Interviewer: A helix-borne tyrosine, ringed by binder side chains, marks the site on our target, a DUF3291 domain-containing protein.

The target sequence is: MIYLAQVNIAKMIDEIDSPIMADFVNSLDRINALAENSPGFVWRLIEEGNNATSISVFDDRFIIVNMSVWKTMDHLFKFTYSSDHVEIFKRRKEWFHKITEMHMAFWFIDEKTIPTPEEAKKRLAYLQEHGETPYAFTFKSKFTAEDAANYRPIN

The starting 70-residue minibinder is: LFPLFFYDLNPFLWDSPEFDRRFFFIHADFMRQAEEEQAKYSSPEERQKVYEKEFAKFMKQGYKLYDEFQ

Predicted starting complex, target first:
């Protein structure tokens, strides 16, 4: 089966263990548990503290990376409008800088594959350079797994 | 923090206090209406049906609002 992989990044105003970030950090277990118990949830990236991904992949220790896999885009979509998630999203500017560049992407992944942050960075870069394609897209597009199987990315 | 559909469609809405005020108002109204409608039924299937109906109304309102900010 083919699932939907998702990444989004955000730049924190302060270090993850700072007082400014405390309410955000204290909400993570609840929001992640809600996602894990939502229909269509498959997998999410689990990292703790000031992690290798933000530094090694994105070269910025203030970037936080959120990655997940869902059976369909509709499953993820409905989860994001849950009351608990919306309440945290309302407060986003307390914790995160405004991002003016492409900061999220979707792609299709085989059920036996776990996506990596390195792959996510490639998908984000491809989306920014080429726009919406079956290789990397956003909520703007309604690509299918078949579209992705027939698509050849450009080097 | 997961993405929200309309904010990812147009990232300039990230910094729009007016969009925030109106969007979160219609979302809160949706949650209240969904709870009220679900309370009328004891069956999980009926509760899910009315939730889906209210969610669809919310999304229509969201698209209308999004279009106003384009």
């Amino acid at each position: 089966m083919i699932y939907l992989a998702q990444v989004n990044i955000a730049k924190m105003i302060d270090e993850i263990d700072s007082p400014i970030m405390a309410d955000f950090v204290n909400s993570l277990d609840r929001i992640n548990a809600l996602a894990e118990n939502s229909p269509g949830f498959v997998w999410r990236l689990i990292e703790e503290g000031n992690n290798a991904t933000s530094i090694s992949v994105f070269d910025d220790r203030f970037i936080i990376v959120n990655m997940s896999v869902w059976k369909t885009m509709d499953h993820l979509f409905k989860f994001t409008y849950s009351s608990d998630h919306v309440e945290i999203f309302k407060r986003r500017k307390e914790w995160f800088h405004k991002i003016t560049e492409m900061h999220m992407a979707f792609w299709f992944i085989d059920e036996k594959t776990i996506p990596t942050p390195e792959e996510a960075k490639k998908r984000l870069a491809y989306l920014q350079e080429h726009g919406e394609t079956p290789y990397a897209f956003t909520f703007k597009s309604k690509f299918t797994a078949e579209d992705a199987a027939n698509y050849r990315p450009i080097n | 923090l997961f993405p929200l559909f309309f904010y990812d469609l147009n990232p300039f809405l990230w910094d729009s206090p007016e969009f925030d005020r109106r969007f979160f108002f219609i979302h809160a109204d949706f949650m209240r209406q969904a709870e009220e409608e679900q309370a009328k039924y004891s069956s999980p299937e009926e509760r899910q049906k009315v939730y889906e109906k209210e969610f669809a109304k919310f999304m229509k309102q969201g698209y209308k609002l999004y279009d106003e900010f384009q």

Designer: Every structure and binding effect here is predicted, not measured. Each mutant is compared with its parent, the best design so far.

Interviewer: Binder Phe6 grazes that tyrosine, Tyr81, while binder His27 hydrogen-bonds to its backbone and rests on target Val86. Is F6L/H27F expected to raise or lower affinity?

Designer: It is expected to lower it sharply, and no reliable pose emerges. Phenylalanine cannot make the histidine's hydrogen bond, which may matter, but the two substitutions cannot be separated.

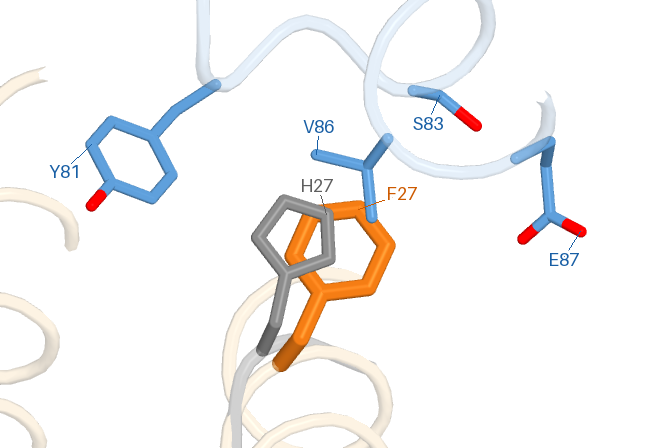
H27F laid onto the parent's pose near target Tyr81 and Val86, with the old side chain gray, the new one orange and target residues blue. Only one of the repeated predictions is pictured each time, with dashes for its possible hydrogen bonds; some don't hold up in repeat predictions, and the text doesn't count them.

Interviewer: Binder Phe5 lies against target Phe77, Tyr81 and Phe139, with a backbone hydrogen bond to Tyr81. Does F5D make the binder stick better?

Designer: No, predicted binding stays roughly level, so the parent stands. Asp5 still meets both phenylalanines and hydrogen-bonds to Tyr81, suggesting the ring is dispensable.

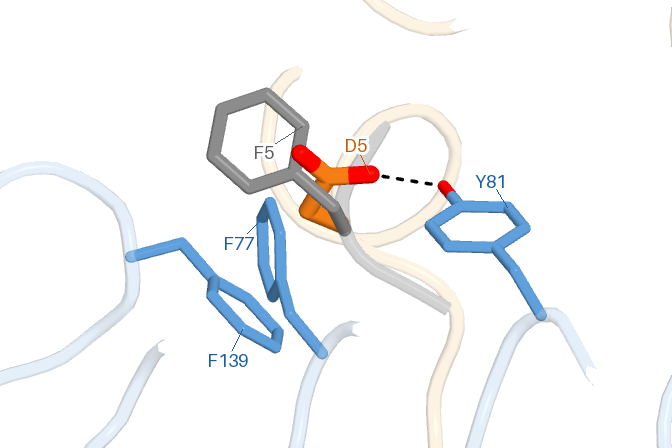
F5D beside target Phe77, Tyr81 and Phe139.

Interviewer: In the binder's opening loop, Phe2 nestles among target residues including Leu76, Phe79 and His85, and Pro3 touches target Asn8, Met104 and Phe139. How would you classify F2S/P3T?

Designer: Strongly affinity-reducing, by prediction. The pose shifts, Ser2 makes only glancing contacts, and Thr3 meets target Asn66. The loop probably suffers from losing hydrophobic bulk, proline's rigidity, or both.

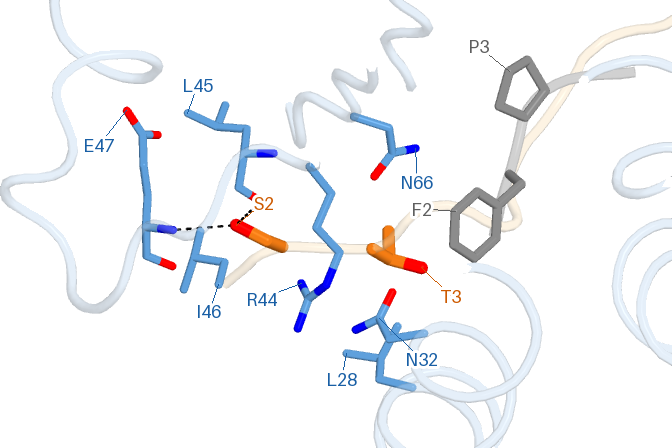
F2S/P3T near target Leu28, Ile46 and Asn66, with the parent laid onto the new pose.

Interviewer: F5E replaces the binder ring that lies against target Phe77, Tyr81 and Phe139. Can it out-bind the parent?

Designer: Yes, it is predicted to, and it becomes the parent. Glu5 keeps the Phe77 and Phe139 contacts, while binder Phe2 trades some packing partners for target Gln6 and Thr80. Being longer than aspartate, glutamate may pack while holding its charge nearer water, though the contacts don't settle this.

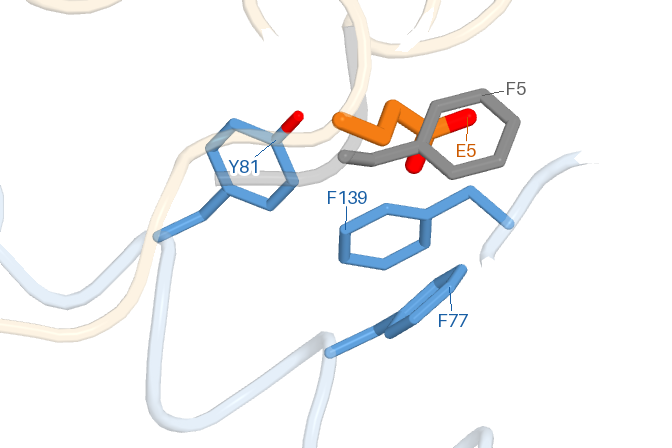
F5E beside target Phe77, Tyr81 and Phe139.

Interviewer: Binder Phe2 now touches target Gln6, Leu76, Thr80, Phe106 and Phe139, and binder Pro11 makes a backbone hydrogen bond to target Lys98. Should F2L/P11W enhance or reduce affinity?

Designer: A large reduction is expected. The binder docks differently, with Leu2 hardly engaged and Trp11 against target Arg92 and Lys93. Leucine may underfill the ring's space, or tryptophan may favor another arrangement.

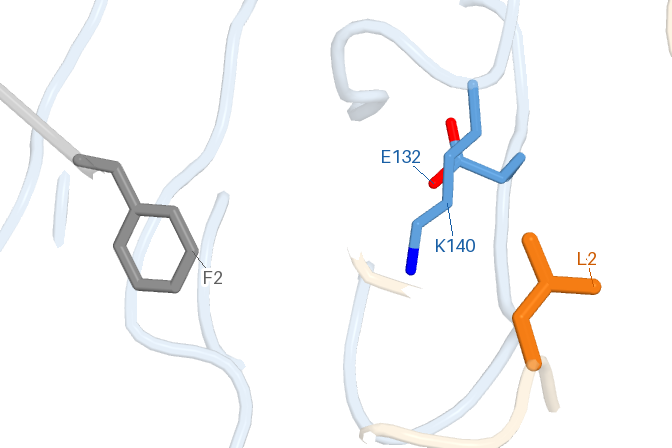
F2L near target Glu132 and Lys140, with the parent laid onto the new pose.

Interviewer: Asp8, in the binder's first helix, hydrogen-bonds to target His103 and touches Met104 and Phe139. Glu52, in its fourth, brushes target Lys78. Does D8V/E52W improve binding?

Designer: Yes, modelled binding improves, and both substitutions carry forward. Val8 gives up the hydrogen bond but keeps Met104 and Phe139, and Trp52 lies along target Asp74 and Lys78. Valine plausibly suits its greasy neighbors and tryptophan covers more surface, but neither can be credited alone.

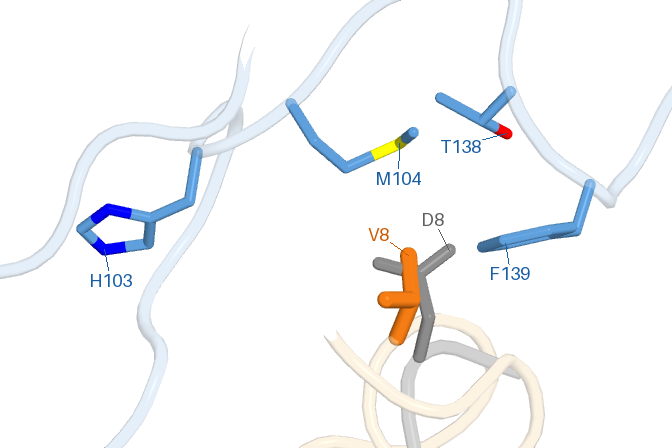
D8V beside target His103, Met104 and Phe139.

Interviewer: Binder Phe2 sits among target Leu76, Met104, Phe106 and their neighbors, while binder Asp20 forms a salt bridge with target Arg92. Is F2T/D20Y enhancing, reducing or neutral?

Designer: Heavily reducing, the prediction says, with no dependable pose. An aromatic anchor and a charge pair vanish together, so either loss could be responsible.

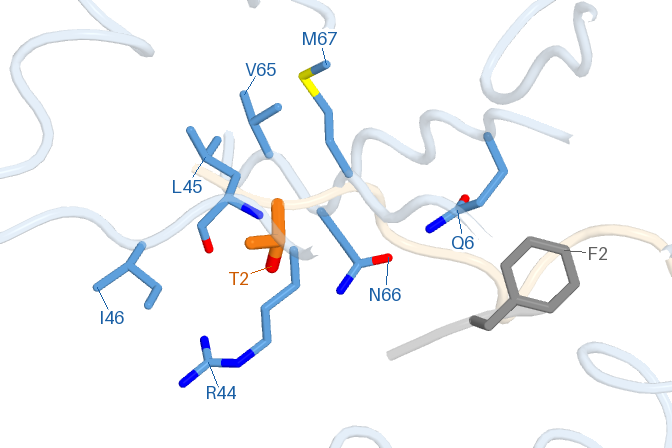
F2T laid onto the parent's pose, with target Gln6, Ile46 and Asn66.

Interviewer: Met31, in the binder's third helix, only skims target Tyr81 and Ser83. Can M31I beat the parent?

Designer: No, its computed binding falls far short. Ile31 still skims Ser83, but the pose shifts and binder Leu1 leaves target Ile88, Phe89 and Phe96. The local contacts don't explain this; perhaps a beta-branched side chain disturbs the binder's own helix packing.

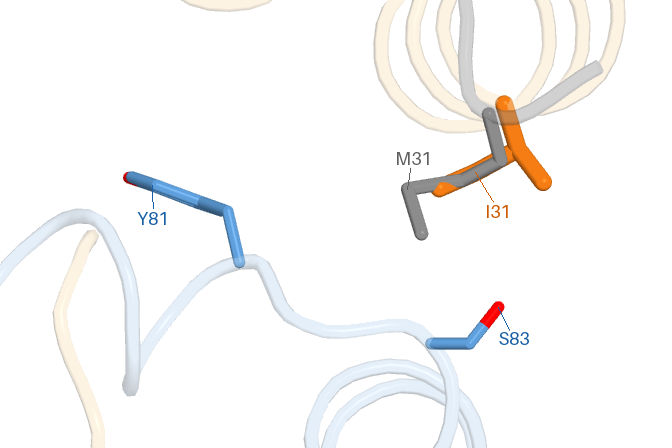
M31I beside target Tyr81 and Ser83.

Interviewer: Trp14, in the binder's second helix, spreads across target Arg92, Lys93 and the loop from Phe96 to Ile99, with a backbone hydrogen bond to Arg92. Which way is W14F expected to move affinity?

Designer: It is expected to drop steeply. The pose changes and Phe14 finds no lasting contact. The smaller ring probably cannot span the surface that the indole covers.

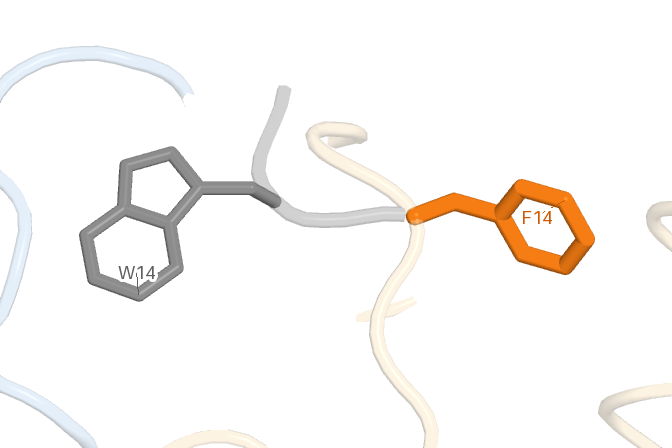
W14F with the parent laid onto the new pose and no target residue close enough to draw.

Interviewer: Binder Leu4 tucks against target Thr80, Tyr81 and Phe89, and binder Tyr51 leans on target Lys78. Does L4D/Y51F tighten binding?

Designer: No, predicted binding is much worse. In a different pose, Asp4 hydrogen-bonds to target Gln6 and Ser68, while Phe51 retains Lys78. Burying a carboxylate among aromatic rings is costly, so I suspect L4D, though it is not isolated.

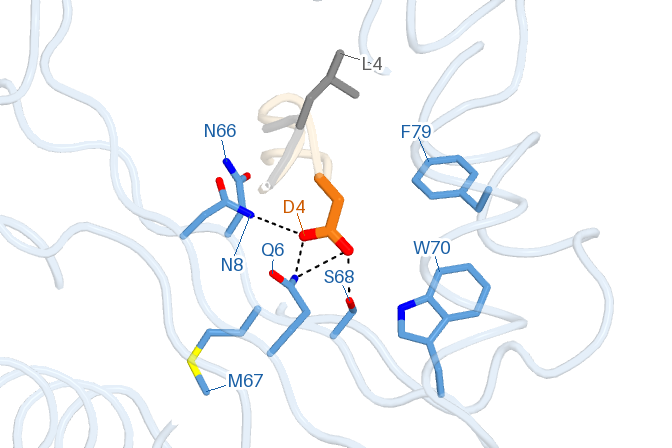
L4D near target Gln6, Asn66 and Ser68, with the parent laid onto the new pose.

Interviewer: Binder Pro3 touches target Asn8, and binder Phe55 rests on target Phe77 and Tyr81. Where do you place P3Y/F55W?

Designer: Among the mutants predicted to reduce affinity. Tyr3 adds target Ile99, His103 and a hydrogen bond to the Ile9 backbone, while Trp55 swaps target Tyr81 for Lys78. Binder Phe2 moves off target Phe106 and Phe139, so the added bulk may displace better contacts than it makes.

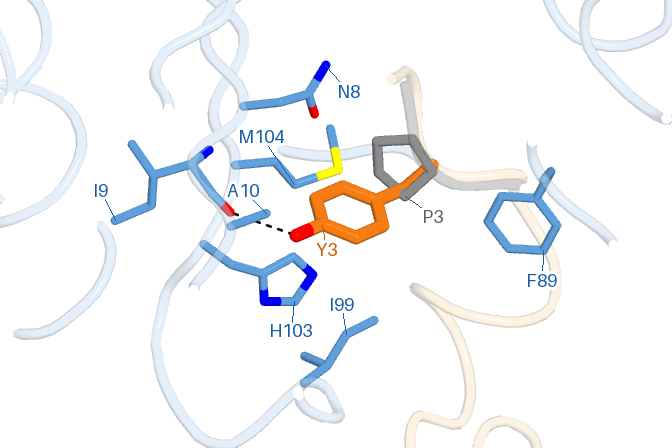
P3Y beside target Asn8, Ile9, Ile99 and His103.

Interviewer: Tyr7, in the binder's first helix, presses against target Phe89 and Arg92. Can Y7S outdo the parent?

Designer: No, it trails badly in modelled binding. Ser7 scarcely reaches Phe89 and loses Arg92. An aromatic ring can lie against both a phenyl group and an arginine, and serine is probably too short to stand in.

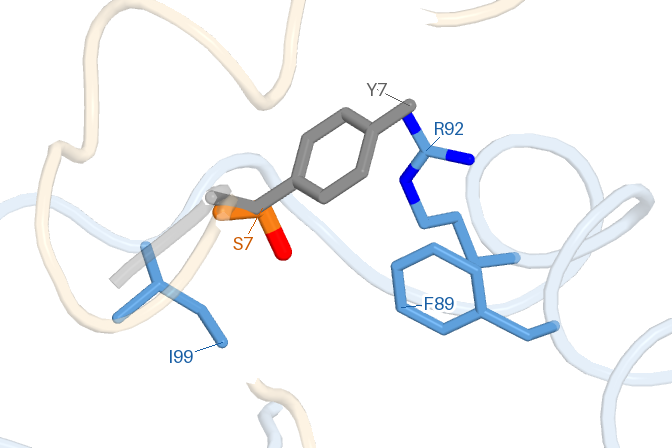
Y7S beside target Phe89, Arg92 and Ile99.

Interviewer: D20Y alone replaces the binder's third-helix aspartate that pairs with target Arg92. Do you expect enhancement or reduction?

Designer: A severe reduction is expected, with no trustworthy pose. The salt bridge seems important, although tyrosine's bulk could also interfere. Because D20Y suffices for such a loss, F2T/D20Y says little about binder position 2.

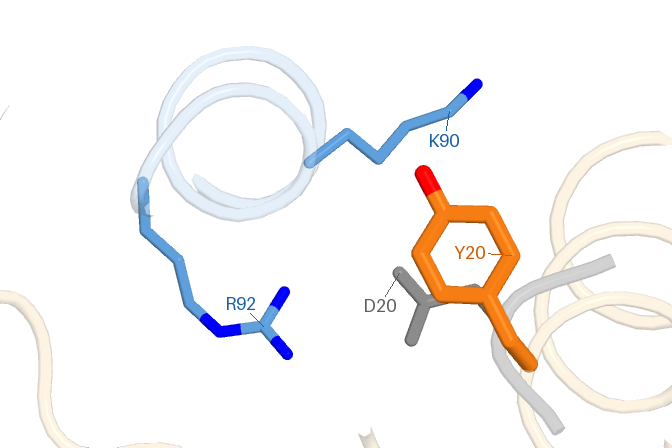
D20Y beside target Lys90 and Arg92.

Interviewer: On the same helix, binder Phe24 covers target Val86, Phe89 and Lys90. Does F24D help the binder hold on?

Designer: No, computed binding is far weaker. Asp24 gains a salt bridge with Lys90 but abandons Val86 and Phe89. A charge pair apparently cannot repay the lost hydrophobic packing.

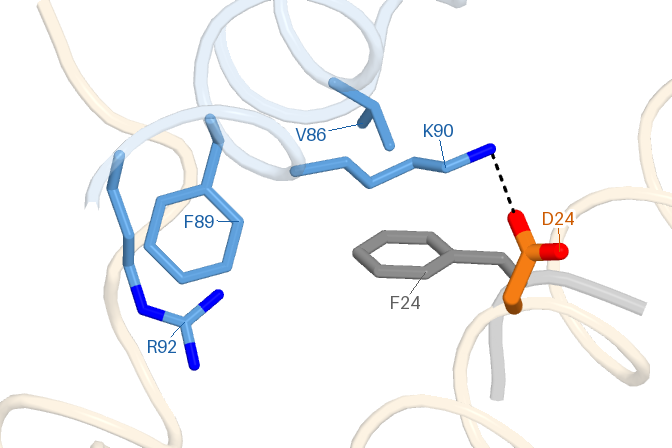
F24D beside target Val86, Phe89 and Lys90.

Interviewer: Binder Leu1 fits among target His85, Ile88, Phe89 and Phe96, with a backbone hydrogen bond to target Asn8. How does L1E classify?

Designer: As affinity-reducing in the prediction. Glu1 keeps the backbone bond but leaves that cluster and touches the target's own Phe24. Those largely nonpolar surroundings likely suit leucine better than a charge.

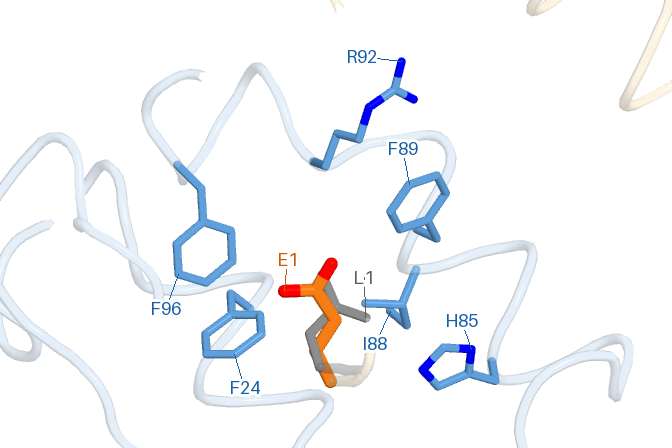
L1E among target Phe24, His85, Ile88, Phe89 and Phe96.

Interviewer: Phe12, in the binder's second helix, makes only slight contact with target Lys98. Can F12E bind more tightly than the parent?

Designer: Yes, it is predicted to, and the substitution is kept. Glu12 forms a salt bridge with Lys98, which probably turns a little-used position into a useful charge pair.

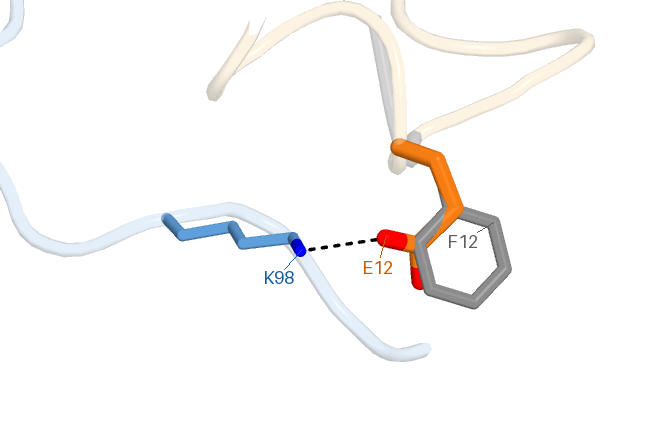
F12E beside target Lys98.

Interviewer: Which design is best overall?

Designer: The one carrying F5E/D8V/F12E/E52W. It is predicted to bind far better than the start, with a confidently modelled interface.

Its sequence is: LFPLEFYVLNPELWDSPEFDRRFFFIHADFMRQAEEEQAKYSSPEERQKVYWKEFAKFMKQGYKLYDEFQ

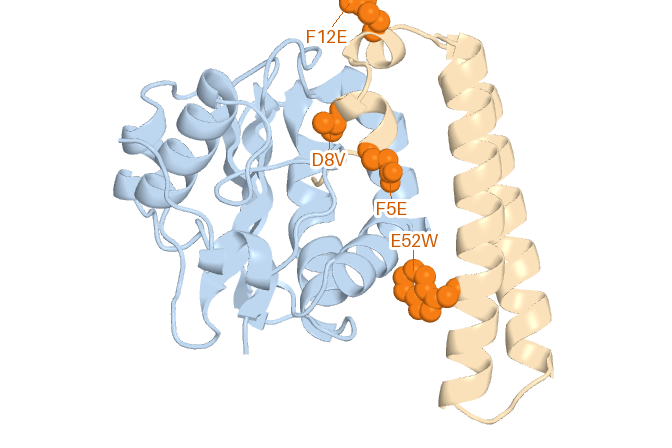
The whole final complex, with the target pale blue, the binder pale orange and the side chains changed by F5E/D8V/F12E/E52W as orange spheres.

Interviewer: What does this target want from a binder?

Designer: The predictions favor a hydrophobic opening loop, with binder Leu1 against target Ile88, Phe89 and Phe96. Binder Phe2, Pro3 and Leu4 also look worth keeping, as does His27 with its bond to the target's Tyr81 backbone, though that evidence comes from double mutants. Single substitutions support large aromatics at three binder positions: Tyr7 on target Phe89 and Arg92, Trp14 across the stretch from target Arg92 to Ile99, and Phe24 on target Val86 and Phe89.

Around that core, they favor acids facing the target's basic residues, with binder Asp20 at Arg92 and binder Glu12 at Lys98. They also prefer glutamate at binder position 5, and Val8 together with Trp52. They disfavor shrinking the aromatic anchors, putting acids in place of binder Leu1 or Phe24, and enlarging binder positions 3 and 55 together. Light contact is no guarantee that a position is free to change, since at binder position 31 the predictions strongly prefer methionine to isoleucine.